# Side-chain swaps in a minibinder against an ANTAR domain-containing protein

A helical tryptophan marked the binding site on the target, an ANTAR domain-containing protein from Comamonadaceae. The binder was a helical miniprotein of 72 residues. All structures and binding outcomes here were computed, and none came from an assay.

Target sequence: MTPSAPPPAQPSSAVSDADRLAIAARLHVSMRRITGRVTDTEWMAENEEYALEIMRVAREHARRFGHPELALYADELAYAMAHREVEAPQTLFERVALAIRQKNGPADRAD

Starting binder: NKKRFLFILFDIFLDLIEAAKRKAKENGKDVKKTKKKLDKLKSKMHNALESYNIKEAYEIIRELIRFLKSLL

Modelled complex:
């Protein structure tokens, strides 16, 4: 028998794009219900900088007002962002070629 | 912190988006046309935020405000 529990309550070691979007949607609904704040679900699932800001807000609210589920969902999103599914290695050339083909390259950072 | 300021603008923008959806519904406007316009504005805002373009973000908010007024 394999009595050991499944992996931790988090999804498996890799999190699919669909699962990441579902986690972001749960956080979005909870944020809107509990805090009244509207968030952008799709962007939260894709943009790390925005996801980090929403996680920060969710964790702060959970701490100040006693809503631990917001912190739980923020932790789930953080895990999903860090463990994106690895289906097959992409070559560096393919990644660079995609970046070059975009009309606007990656966002310029203010310096 | 420019990033933090841009996210504050985005928060305001999202509240205005919800207000526009609500006003269109309340005033019997074409909800599908409204959603299409709002989705386009959101896409433009994502691009402005990703490029840290504060001027563009502000102009998109102004465009949304004008659109919201047109729904009254």
């Amino acid at each position: 028998m394999t009595p050991s529990a499944p992996p931790p309550a988090q999804p498996s070691s890799a999190v699919s794009d669909a699962d990441r979007l579902a986690i972001a949607a749960r956080l979005h609904v909870s944020m809107r219900r509990i805090t009244g704040r509207v968030t952008d679900t799709e962007w939260m699932a894709e943009n790390e900088e925005y996801a980090l800001e929403i996680m920060r807000v969710a964790r702060e609210h959970a701490r100040r007002f006693g809503h631990p589920e917001l912190a739980l969902y923020a932790d789930e999103l953080a895990y999903a962002m860090a463990h994106r599914e690895v289906e097959a290695p992409q070559t560096l050339f393919e990644r660079v070629a995609l970046a070059i083909r975009q009309k606007n390259g990656p966002a310029d950072r203010a310096d | 912190n420019k990033k933090r300021f841009l996210f504050i603008l985005f928060d305001i923008f999202l509240d205005l988006i919800e207000a526009a959806k609500r006003k269109a519904k309340e005033n019997g406007k074409d909800v599908k046309k409204t959603k299409k316009k709002l989705d386009k504005l959101k896409s433009k805002m994502h691009n402005a935020l990703e490029s840290y373009n504060i001027k563009e973000a502000y102009e998109i908010i102004r465009e949304l405000i004008r659109f919201l007024k047109s729904l009254l």

That tryptophan, Trp43, was accompanied by the target's Tyr50, Glu49, Glu53, Arg32 and Arg56 on helices, and by a loop running from Arg37 to Asp40. Every swap was made in the binder, and each mutant was compared with the baseline, the best design at that point.

## Charged positions along the first helix

The predicted consequence of E18M was preserved binding. The binder's Glu18 had formed a salt bridge with target Arg32 and lain against Val38. Methionine kept only the Val38 contact, suggesting that the bridge was dispensable. The baseline was unchanged.

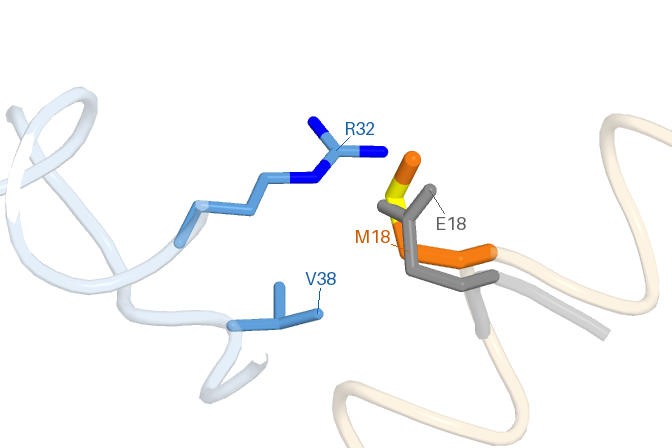
E18M beside target Arg32 and Val38, with the old side chain gray, the new one orange and target residues blue. Here and below, any dashes link polar atoms that lie close in one sampled model; the discussion ignores those that don't recur across predictions.

The K3E mutant was expected to bind far less tightly than the baseline. Lys3 had rested against target Glu49 and paired with its charge. The mutant could not be placed reliably on the target, plausibly because two carboxylates now repelled each other.

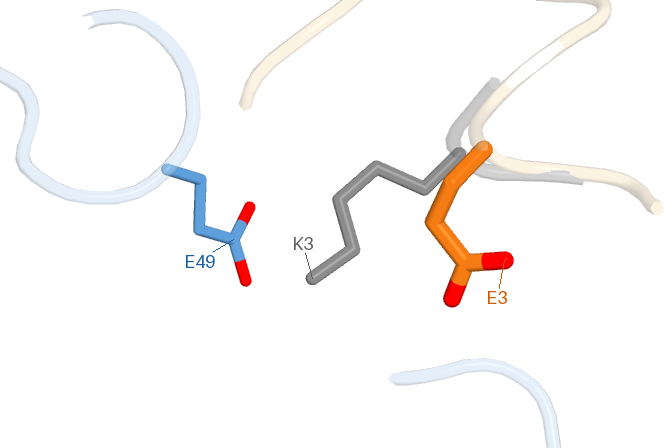
K3E laid onto the earlier design's pose, near target Glu49.

D11V+K42R sharply lowered predicted binding. Asp11 had formed a salt bridge with target Arg37, while Lys42, on the second helix, only grazed Asp40. No dependable binding pose emerged. Losing the acid was a plausible cause, but neither swap was tested alone.

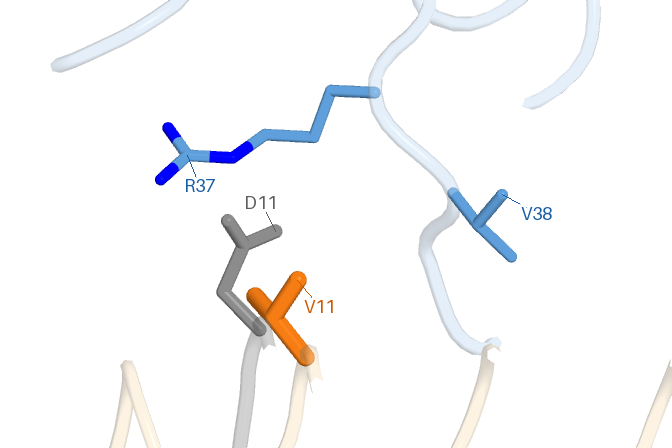
D11V beside target Arg37 and Val38.

## The aromatic patch

The modelled consequence of L49I was strengthened binding. Both leucine and isoleucine, on the binder's second helix, packed against target Trp43, so the contacts did not explain the gain. Branching nearer the backbone may have fitted the indole ring better. L49I entered the baseline.

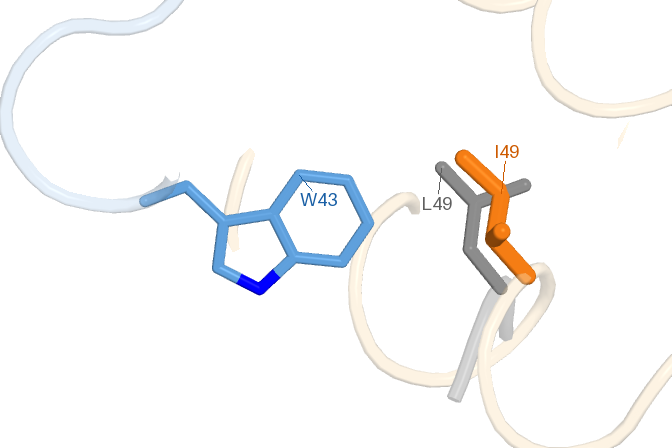
L49I against target Trp43.

F7K was predicted to bind far less tightly than the baseline. Phe7, on the first helix, had lain against target Trp43, Glu49, Tyr50 and Glu53. With lysine, no reliable pose was found. Despite the nearby acids, a flexible positive side chain apparently could not replace the broad ring.

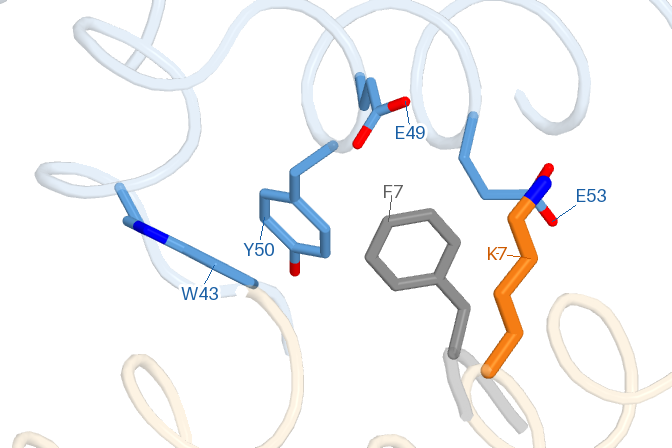
F7K laid onto the earlier design's pose, among target Trp43, Glu49, Tyr50 and Glu53.

Here K23V+H46Q lowered computed binding. Glutamine reproduced both the hydrogen bond from the binder's His46 to target Asp40 and its packing on Trp43. Position 23, on the first helix, had no lasting target contact with either side chain, so the contacts left the loss unexplained.

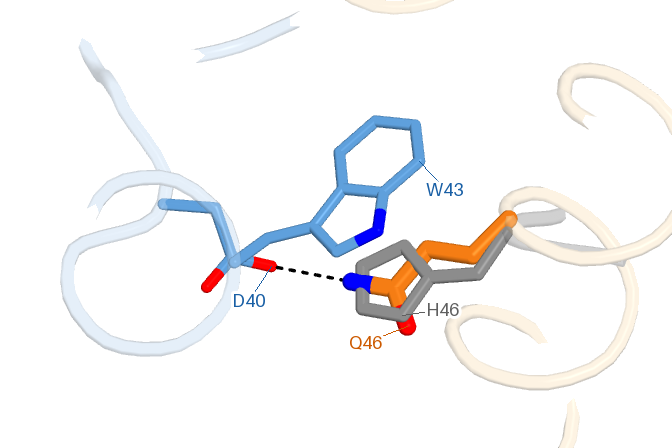
H46Q beside target Asp40 and Trp43.

## The Arg37 loop and the acidic helix face

D11E+Y52R strengthened binding in the model. The longer Glu11 kept the salt bridge to target Arg37 and also packed against it. In a binder loop, Tyr52 had by then only brushed target Glu49, whereas Arg52 formed a salt bridge with it. Lys3 also regained packing on Glu49. Both swaps suited the local charges and were carried forward, though their shares of the gain were unknown.

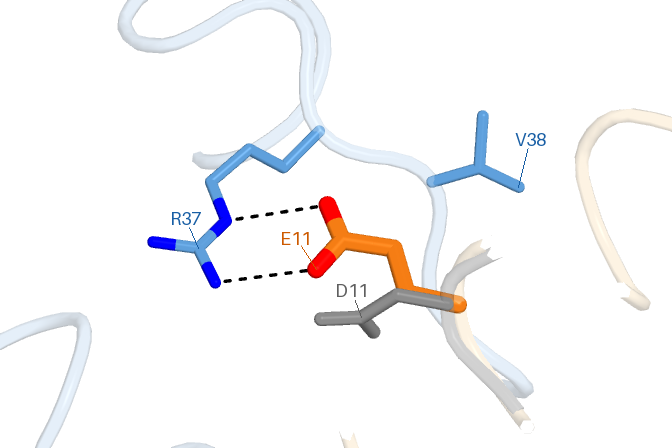
D11E beside target Arg37 and Val38.

The R4M+F7V mutant was expected to bind much more weakly than the baseline. Arg4 had bridged to target Glu53, despite lying near the like-charged Arg56; methionine merely skimmed Arg56. Valine gave up the packing of Phe7 and hardly reached Arg37 and Glu53. The binder's Lys3 and Glu18 also lost contacts, while Lys42 gained a bridge to Asp40, suggesting a shifted interface.

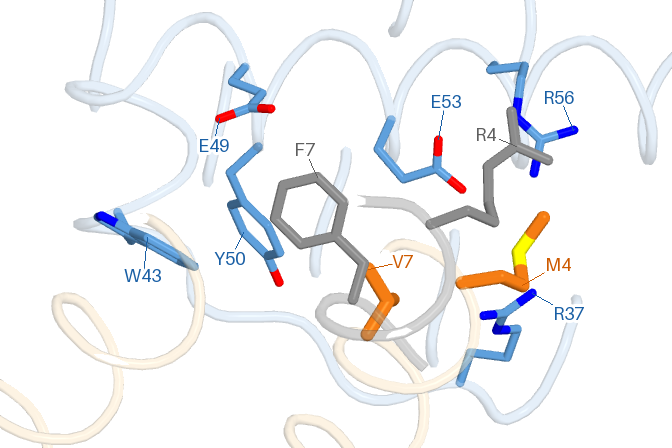
R4M+F7V among target Arg37, Trp43, Glu49, Tyr50, Glu53 and Arg56.

K3L+D15N raised predicted binding. Lys3 was now packing on target Glu49 without a salt bridge, and leucine kept that contact, perhaps because Arg52 already supplied the countercharge. Position 15, also on the first helix, only grazed Val38 before and after. The binder's Lys42 gained a salt bridge to Asp40. Neither swap could be credited alone, and both joined the baseline.

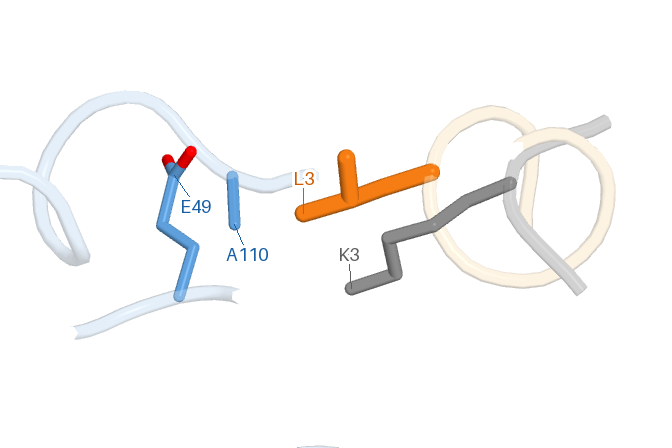
K3L with target Glu49 and Ala110.

## Around Asp40 and Trp43

The computed consequence of H46Q alone was preserved binding, and the baseline stood. Glutamine stayed against target Trp43 but lost the hydrogen bond to Asp40, which therefore seemed nonessential. This hinted that K23V had contributed to the earlier loss, although the baseline had since changed.

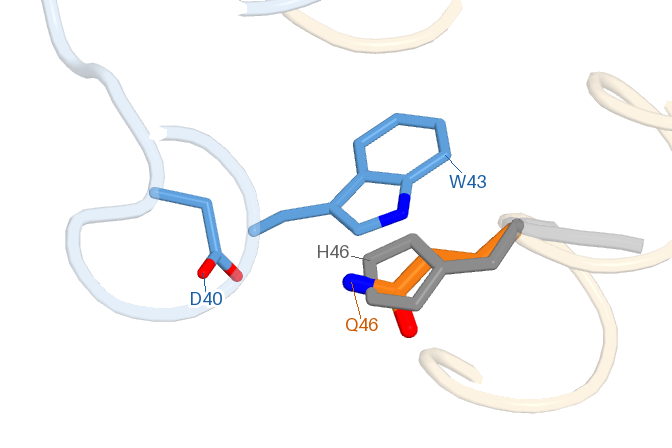
H46Q near target Asp40 and Trp43.

E11Y+L14Y was predicted to bind less tightly than the baseline. Tyr11 still lay against target Arg37 but could not form a salt bridge. Tyr14, like the leucine before it, covered Val38, Thr39 and Asp40, and the bridge from binder Lys42 to Asp40 disappeared. Lost charge pairing or crowding of the loop could have been responsible.

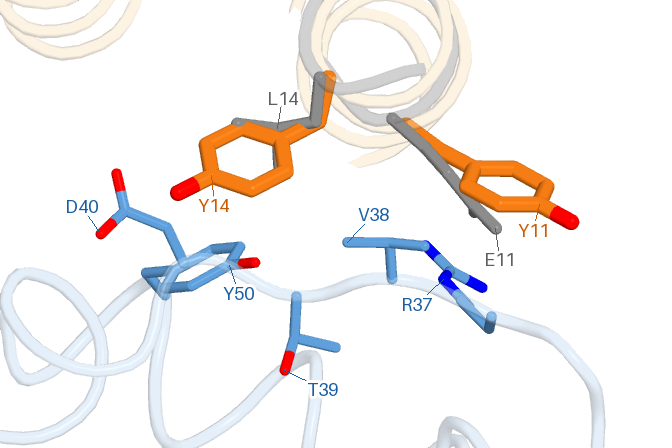
E11Y+L14Y with target Arg37, Val38, Thr39, Asp40 and Tyr50.

Here E50K kept modelled binding steady and was not adopted. Glu50, on the binder's second helix, had packed on target Trp43 and hydrogen-bonded to Asn47. Lysine scarcely reached either, so those contacts probably contributed little.

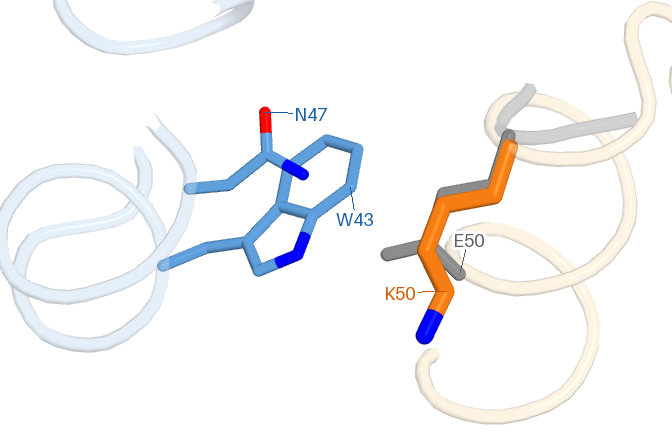
E50K near target Trp43 and Asn47.

E50P+Y58E preserved predicted binding, leaving the baseline in place. Proline kept the Trp43 contact without the bond to Asn47. It usually disrupts helices, but may have been tolerated near the end of this one. Position 58, on the third helix, had no persistent target contact before or after.

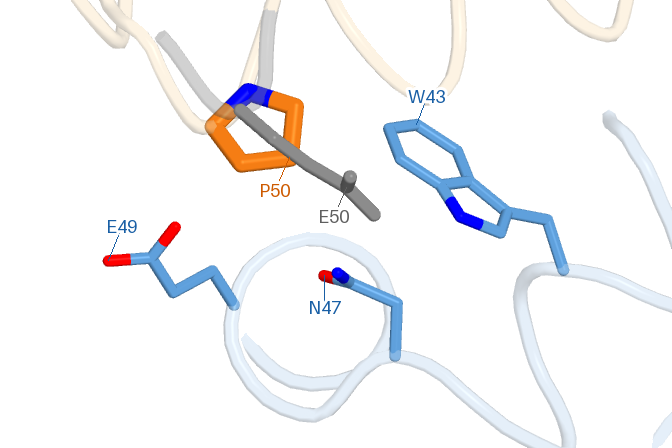
E50P with target Trp43, Asn47 and Glu49.

## The aromatic patch and its rim

The R4M+I49M mutant was expected to bind less tightly than the baseline. Met4 touched target Glu53 without the salt bridge of arginine, while Met49 stayed on Trp43. Elsewhere, the binder's Leu3 lost contact with Glu49, Phe7 with Trp43, and Lys42 its bridge to Asp40. Both mutants carrying R4M had fared worse in the predictions, but each included a second swap.

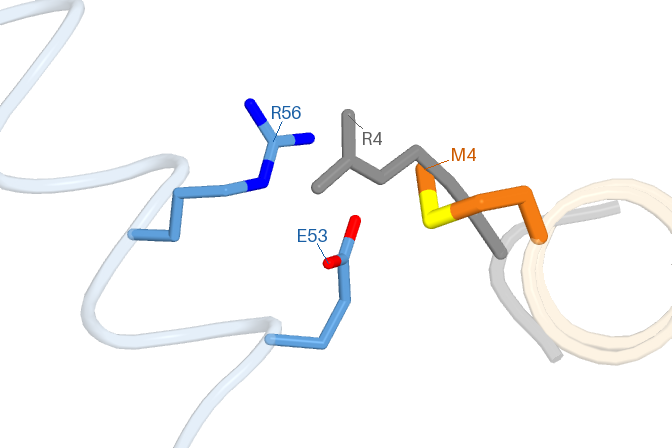
R4M beside target Glu53 and Arg56.

F10W+R52H greatly lowered computed binding. On the first helix, Trp10 retained the packing of Phe10 against target Asp40, Trp43 and Tyr50, and added a hydrogen bond to Tyr50. However, His52 lost the salt bridge to Glu49, and the binder's His46 lost its bond to Asp40. The larger ring, the missing charge or both may have outweighed the new bond.

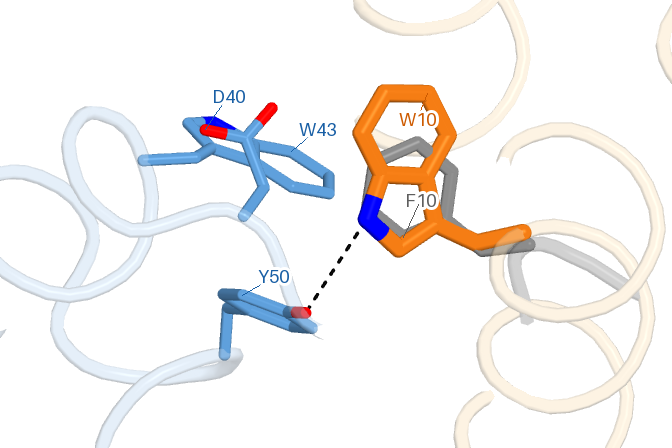
F10W among target Asp40, Trp43 and Tyr50.

The predicted consequence of H46Q+A57S was preserved binding, so neither swap was kept. Gln46 again held target Trp43 without bonding to Asp40, and position 57, on the third helix, made no steady contact. The binder's Arg4 gained packing on Glu53 and its Glu50 a hydrogen bond to Trp43, with no evident benefit.

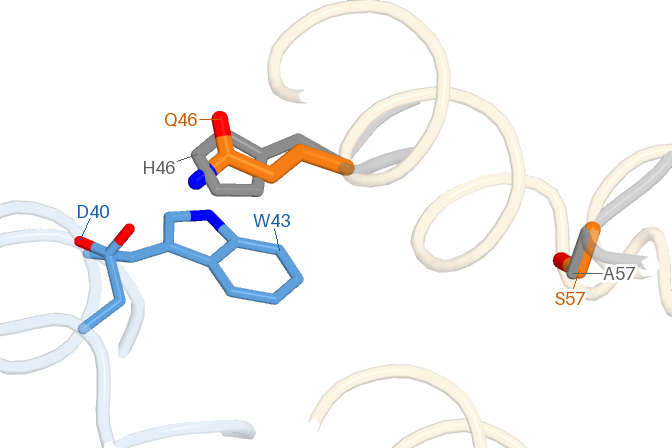
H46Q+A57S, with target Asp40 and Trp43.

F10V+E18M was expected to bind more weakly than the baseline. Val10 reached target Trp43 but no longer Asp40 or Tyr50, and Met18 lay against Arg32 and Val38 without a salt bridge. The binder's Phe13 and Leu14 gained contact with Trp43 and Asn15 with Val38, while Phe7 and Glu50 left Trp43 and His46 lost its bond to Asp40. Because E18M alone had been neutral in the starting design, removing the ring was the likelier cause.

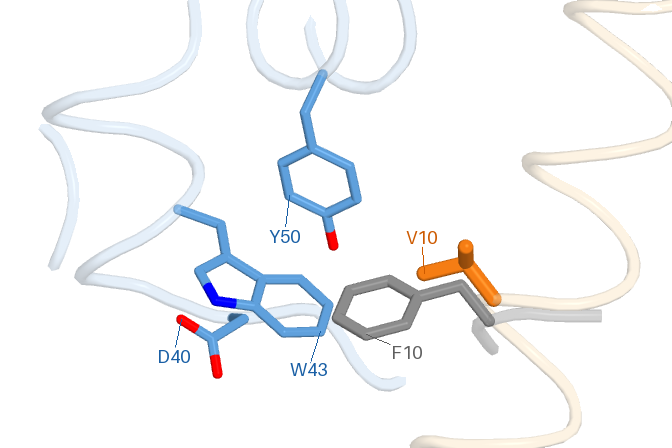
F10V among target Asp40, Trp43 and Tyr50.

## What the target wants from a binder

The best design carried K3L+D11E+D15N+L49I+Y52R. It had a confidently modelled interface and was predicted to bind far better than the starting design.

Final binder: NKLRFLFILFEIFLNLIEAAKRKAKENGKDVKKTKKKLDKLKSKMHNAIESRNIKEAYEIIRELIRFLKSLL

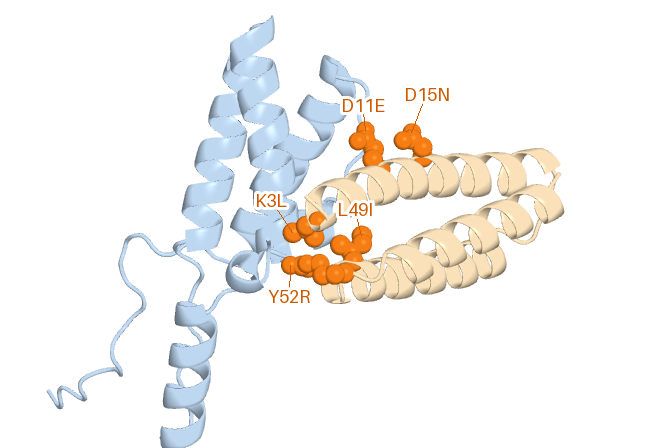
The final complex, with the target pale blue, the binder pale orange and side chains that differ from the start as orange spheres.

The predictions favored a nonpolar core over target Trp43 and Tyr50: phenylalanine at binder positions 7 and 10, and isoleucine rather than leucine at 49. Leu14 covered the target's Val38 to Asp40 loop, and Leu3 lay against Glu49.

Around this core they favored complementary charges, with binder Glu11 facing Arg37, Arg52 facing Glu49, Arg4 facing Glu53 and Lys42 facing Asp40. That evidence came from paired swaps, so the value of each bridge remained uncertain. Binder positions 18, 46 and 50 tolerated losing their polar contacts.

The clearest things to avoid were an acid at binder position 3 and lysine in place of Phe7. Mutants that shrank either phenylalanine, enlarged Phe10 or Leu14, or removed the charge at 4, 11 or 52 were also predicted to bind more weakly, though each carried a second swap.